User: Which surface of the target does this minibinder cover? The target is an HTH domain-containing protein from Bacillota.

Target sequence: MRDEQLLAYLKGSCSGRKNRVGGTELERTLHVSGTDLRKLVNQLRRKTHPIASDRSGYFYATTAGEVYDTIRQLKRMAAGLEAAINGLERSMDRFREDEEAGHG

Starting binder: SEEEEFARLLVSKVAEHPDYIKLMKKASKSEKKMFIRDIREFLFDFALDGGFQSSIEDFIKDFEDFLKKFKKKIKRERAKR

Expert: It covers a helical face running from target Q73 to R96, lined by nonpolar M77, L81, I85, L88, M92 and F95, and a polar patch around target R38, N42 and R55. All structures and binding outcomes here are computed, not measured. Each step modifies the incumbent, the best design so far, and its replacements carry forward only if the prediction improves.

User: What would you expect E3F/K32L to do to the strength of binding, if anything?

Expert: The prediction is that it weakens binding. Binder F3 keeps the glutamate's contacts with target Q73, R76 and M77 but cannot form its salt bridge to R76. Binder position 32 shifts from target M92 to R96. The lost charge pair may matter, though neither replacement is tested alone.

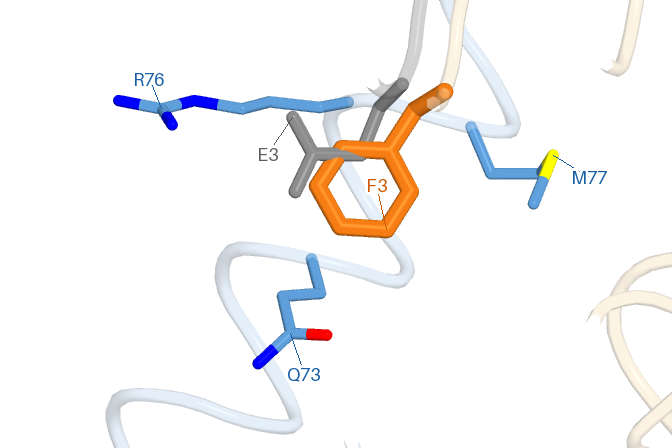
E3F beside target Q73, R76 and M77, with the old side chain gray, the new one orange and target residues blue. Throughout, dashed lines are the polar contacts of just the one model drawn; some don't hold up in repeat predictions, and the text doesn't count them.

User: Suppose K32L/F44N is introduced. What happens to binding?

Expert: It is predicted to weaken sharply. Binder F44 lies against target A78, L81, E82 and I85, whereas the small, polar asparagine finds no lasting partner. Binder L32 still meets target M92, so the missing ring is the likelier cause.

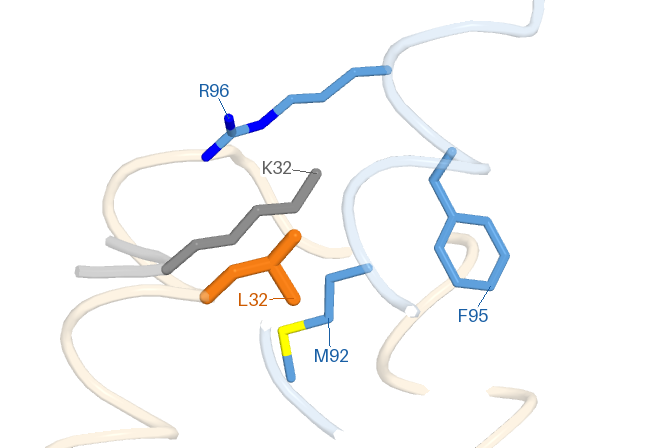
K32L with target M92, F95 and R96.

User: Does the E3L/F44M variant outperform the incumbent?

Expert: No, it is predicted to underperform. Binder M44 reaches target A78, L81 and E82 but misses I85. Binder L3 retains only target Q73, giving up M77 and the R76 salt bridge. Both side chains are nonpolar, yet each covers less of the helix than the original.

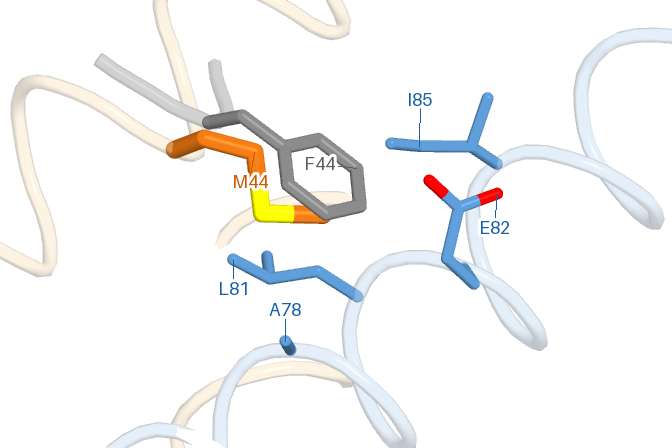
F44M against target A78, L81, E82 and I85.

User: What effect on binding would you expect from F46Y/E77L?

Expert: Stronger predicted binding, making this the incumbent. Binder Y46 rests against target R38 as the phenylalanine does, and binder position 77 has no persistent target contact before or after. Elsewhere, binder A47 gains target L81 and binder Q53 gains target G57. The contacts at the replaced positions do not explain the gain.

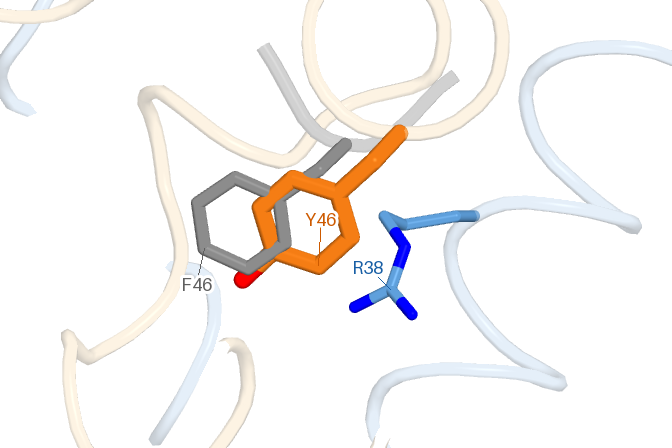
F46Y next to target R38.

User: Suppose the binder takes F44R/D62R. What follows?

Expert: Binding is expected to weaken. Binder R44 only grazes the patch that phenylalanine covers. In binder helix 4, R62 keeps the hydrogen bond to target T35 but puts a positive charge beside target R38, where aspartate forms a salt bridge. Poorer packing and repulsion could both contribute.

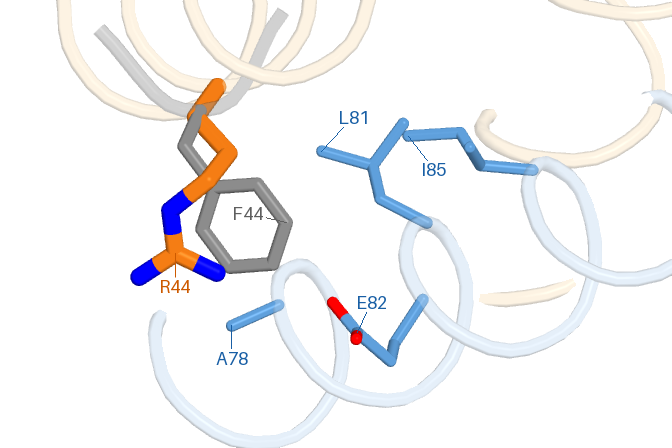
F44R with target A78, L81, E82 and I85.

User: Does E4R/L48G/F52S beat the incumbent at binding?

Expert: No, it falls short in the prediction. Glycine at binder 48 loses the leucine's contacts with target L74 and M77, and serine at loop position 52 loses the ring's contacts with target R55 and M77. Binder position 4 skims target G80 either way. Stripping nonpolar cover from target M77 is a plausible cost.

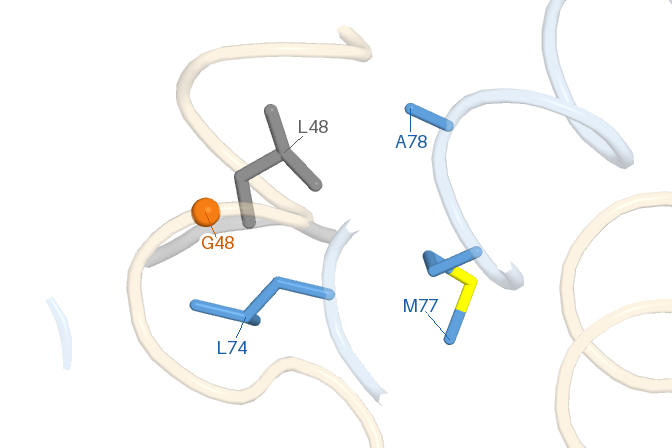
L48G near target L74, M77 and A78.

User: What should S1A/R40S/A47V do to binding strength?

Expert: Lower it, according to the prediction. Binder S40 loses the arginine's salt bridge to target E82 and most of its contact with I85. Binder V47 meets target M77 and L81 just as alanine does, and position 1 loses only a glancing contact with target R76. Position 40 is the leading suspect.

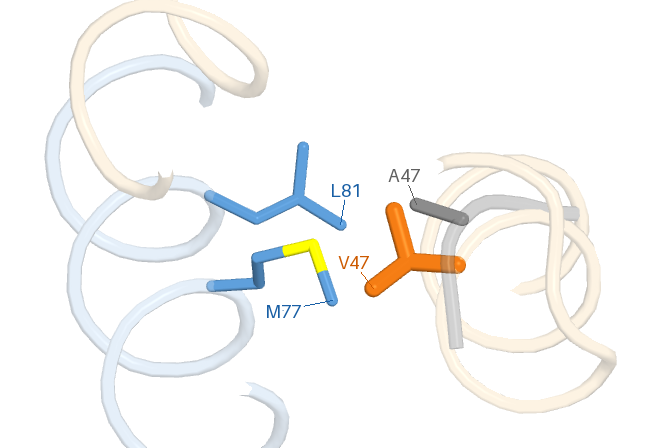
A47V beside target M77 and L81.

User: Suppose D49G/F52W goes in. How does binding respond?

Expert: It is predicted to improve greatly, and this becomes the incumbent. At the end of binder helix 3, position 49 trades a hydrogen bond to target N42 for a backbone hydrogen bond to target Y58. Binder W52 keeps target R55 and M77 and also reaches Q73. Binder D45 and L48 gain backbone hydrogen bonds to target N42 and R45, respectively. Glycine may let the helix end settle closer while the larger ring covers more surface, but their shares cannot be separated.

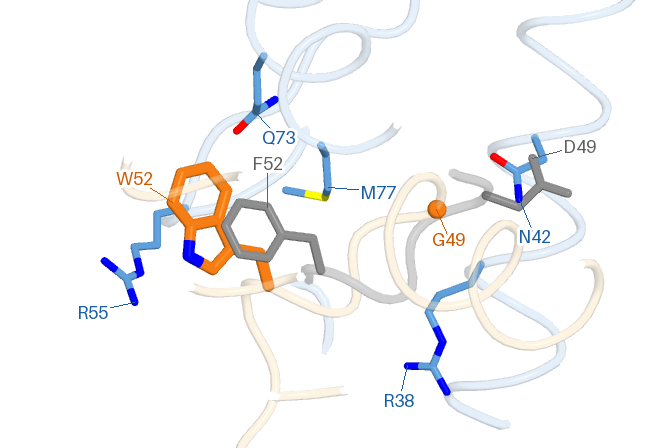
F52W and D49G among target R38, N42, R55, Q73 and M77.

User: Does I36R/Y46Q outperform that incumbent?

Expert: No, its predicted binding is far weaker. Binder R36 keeps target E89 and M92 but loses the isoleucine's contact with L88, and brings charge to a largely nonpolar stretch. Binder Q46 adds a hydrogen bond to target R38, though it lacks a ring to lay against the arginine. Either change could be responsible.

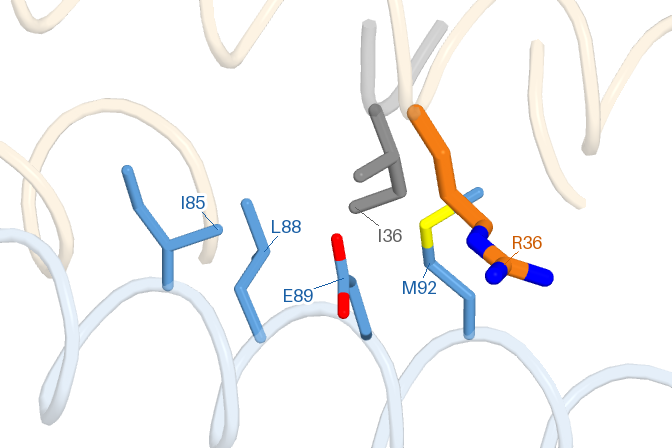
I36R with target I85, L88, E89 and M92.

User: How would you expect A7P/D45F/D62E to affect binding?

Expert: I would expect it to weaken. Binder P7 adds target M77 to its G80 and L81 contacts, but proline tends to strain a helix. Binder F45 touches target K39 and loses the backbone bond to N42, while the backbone bonds from binder 48 and 49 also disappear. Binder E62 preserves the links to target T35 and R38, making it the less likely cause.

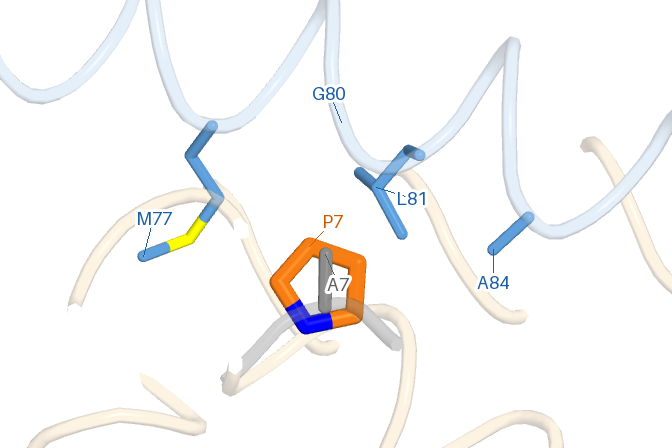
A7P facing target M77, G80, L81 and A84.

User: Suppose G49N/W52R/D62E is introduced. What happens?

Expert: Predicted binding drops steeply. Binder N49 touches target N42 but loses the backbone bond to Y58. Binder R52 hydrogen-bonds to target Q73, yet sets a positive charge against R55 and M77 in place of a broad ring. Binder E62 again keeps its partners, which points toward the other two replacements.

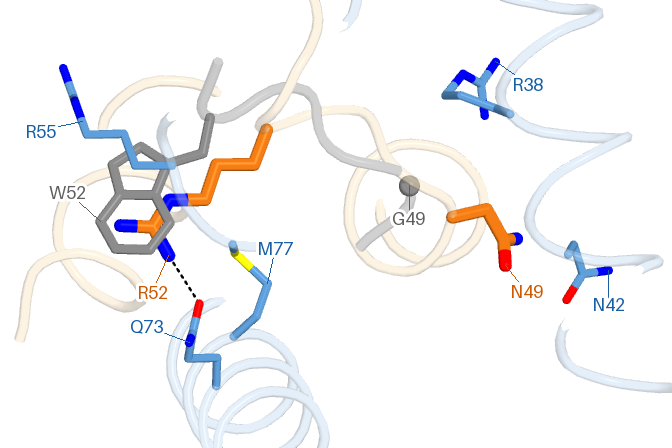
W52R and G49N among target R38, N42, R55, Q73 and M77.

User: Does F6Y/E41K/D58E bind better than the incumbent?

Expert: Yes, it is predicted to, and all three replacements carry forward. In binder helix 4, E58 forms a salt bridge with target R38 that the shorter aspartate lacks, although it also approaches the like-charged target E27. Binder Y6 keeps target M77, and position 41 has no stable target partner in either form. The extra reach may explain the gain, but it is not isolated.

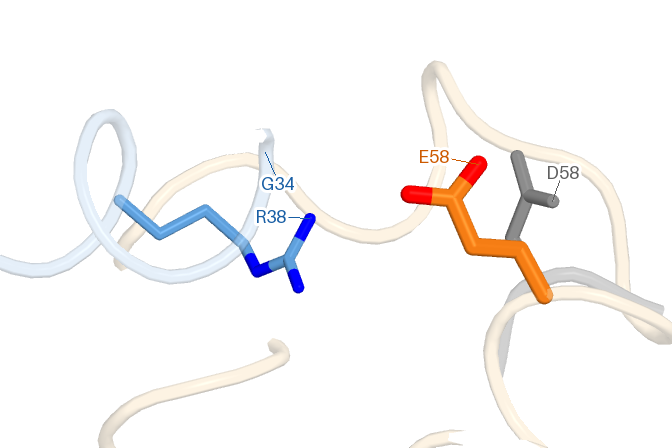
D58E near target G34 and R38.

User: What do you expect K41E/W52P/Q53E to do to binding?

Expert: The prediction is a large loss. Binder P52 keeps only target R55, dropping D54 and M77. Binder Q53 hydrogen-bonds to the backbone of target G23 and D54 and lies against R55, G57 and Y58, while E53 retains just the G23 bond. Binder position 41 stays off the interface, so the damage probably comes from the loop.

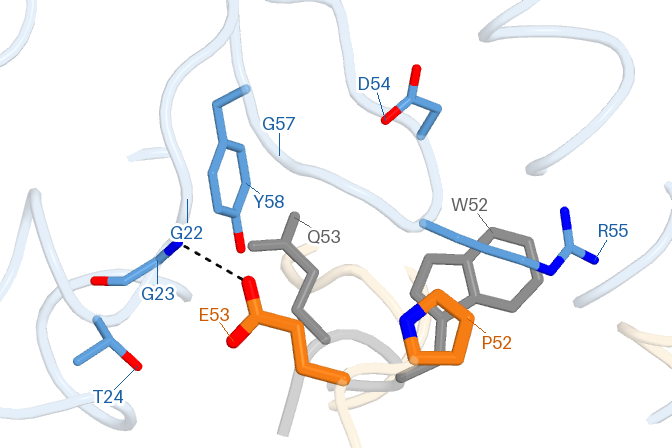
Q53E and W52P with target G23, D54, R55, G57 and Y58.

User: Suppose the binder carries E2N/Y46G. How does it fare?

Expert: It is expected to bind much more weakly. Neutral N2 in the binder loses the salt bridge to target R55, and G46 leaves target R38 with little of the contact tyrosine supplies. Binder W52 also comes away from target D54, R55 and M77, suggesting that the disturbance spreads to the loop.

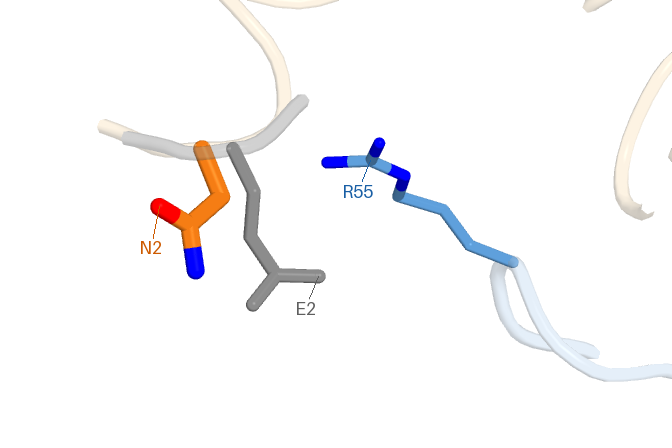
E2N next to target R55.

User: Does S1D/K25N/L48K outperform the incumbent?

Expert: No, it is predicted to underperform by a wide margin. Binder K48 keeps the backbone bond to target R45 and the contact with L74, but loses M77. Binder N25 keeps target F95 and loses E99, and D1 gives up a faint touch on target R76. A charge in the leucine's nonpolar site may be the main penalty.

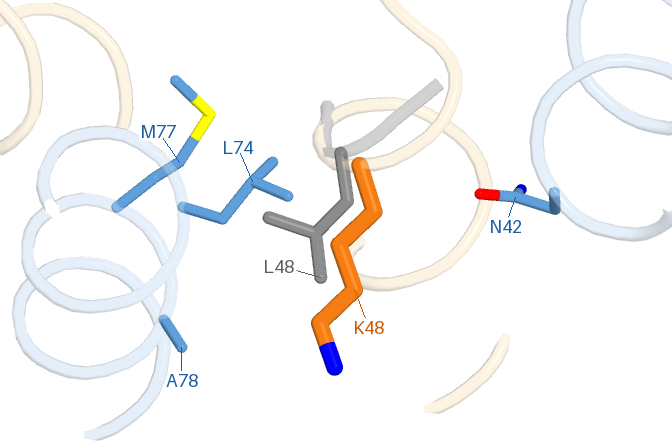
L48K with target N42, L74, M77 and A78.

User: What change in binding, if any, would you expect from A7P/G49N/D62E?

Expert: Much weaker predicted binding. Binder P7 again adds target M77, at possible cost to helix 1. Binder N49 leans on target R38 and N42 instead of bonding to Y58, and binder D45 loses its backbone bond to target N42. Binder E62 keeps the salt bridge to target R38 but loses T35. Both G49N variants shed the same backbone bonds, consistent with a site suited to glycine.

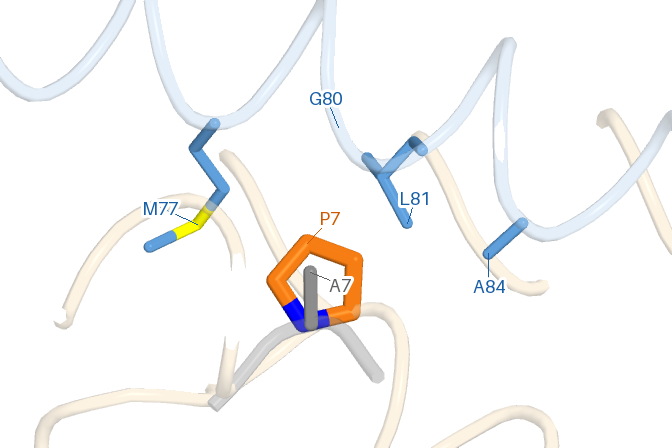
A7P beside target M77, G80, L81 and A84.

User: Suppose E2Q/K29Q/Y46D is introduced. What becomes of binding?

Expert: It weakens greatly in the prediction. Binder Q29 gains contact with target R96, and binder D46 forms a salt bridge with target R38. However, binder E58 loses its own bridge to that arginine, the tyrosine ring is gone, and binder Q2 loses the bridge to target R55. The new charge pair may merely displace an existing one.

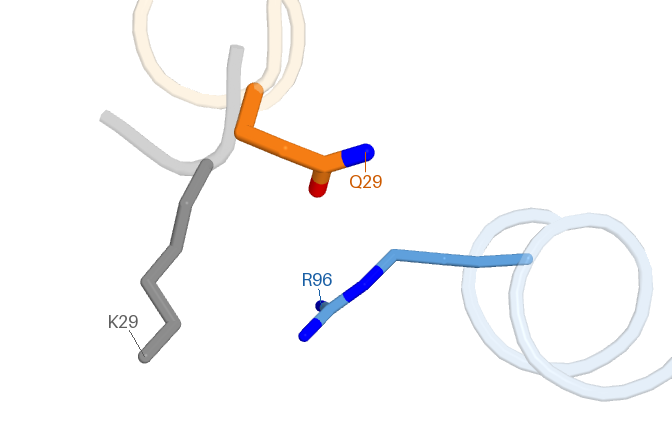
K29Q next to target R96.

User: Does K32H/D45L/A47R do better than the incumbent?

Expert: No, its computed binding is far poorer. Binder H32 still meets target M92, but L45 loses the backbone bond to target N42. Binder R47 touches target M77 as alanine does, with much more bulk and a charge. Crowding may explain why binder W52 loses target D54 and binder Q53 loses its bonds to the target backbone.

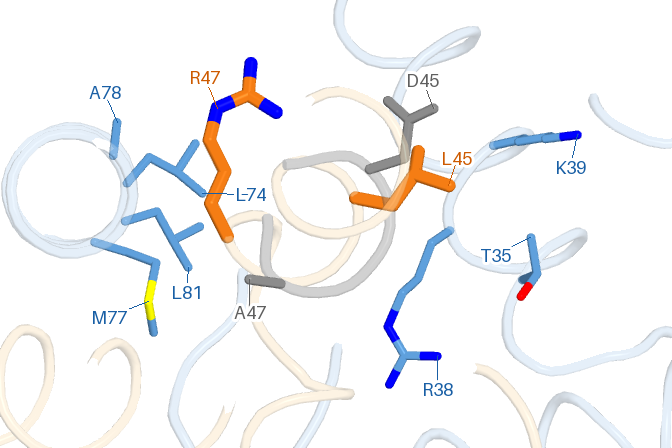
A47R and D45L with target R38, K39, L74, M77 and L81.

User: Which design is best overall, and what does this target want from a binder?

Expert: The best carries F6Y/E41K/F46Y/D49G/F52W/D58E/E77L. It is predicted to bind far better than the start, with a confidently modelled interface.

Final binder: SEEEEYARLLVSKVAEHPDYIKLMKKASKSEKKMFIRDIRKFLFDYALGGGWQSSIEEFIKDFEDFLKKFKKKIKRLRAKR

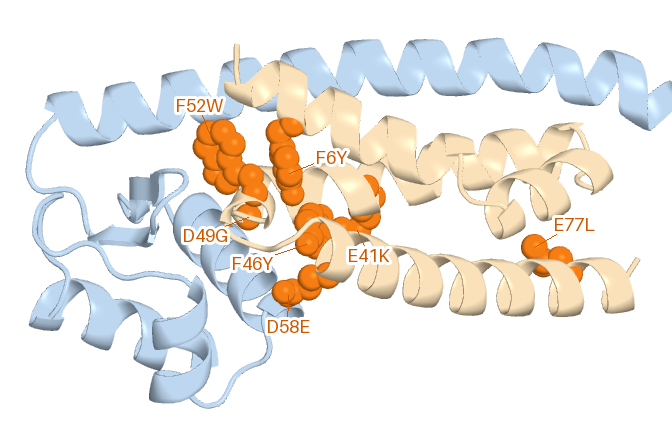
The whole final complex, with the target pale blue, the binder pale orange and side chains that differ from the start as orange spheres.

Because the replacements come in groups, preferences at single positions are inferences. Along the target's long helix, the predictions favor nonpolar binder side chains: isoleucine at 36, phenylalanine at 44 and leucine at 48, with small alanines at 7 and 47. Where binder helix 3 runs into the loop, they favor glycine at 49 together with tryptophan at 52, and glutamine at 53 to bond with the target backbone.

Around that core they favor complementary charges, with binder E2 facing target R55 and binder R40 facing target E82. Target R38 appears best served by an aromatic ring at binder 46 and acidic side chains at 58 and 62.

The predictions disfavor variants that put positive charge at binder 36, 44, 47, 48, 52 or 62, place proline at 7 or 52, or remove the rings at 44, 46 or 52. They also disfavor bulky nonpolar residues at binder 45 and asparagine at 49, which accompany the loss of backbone hydrogen bonds to the target.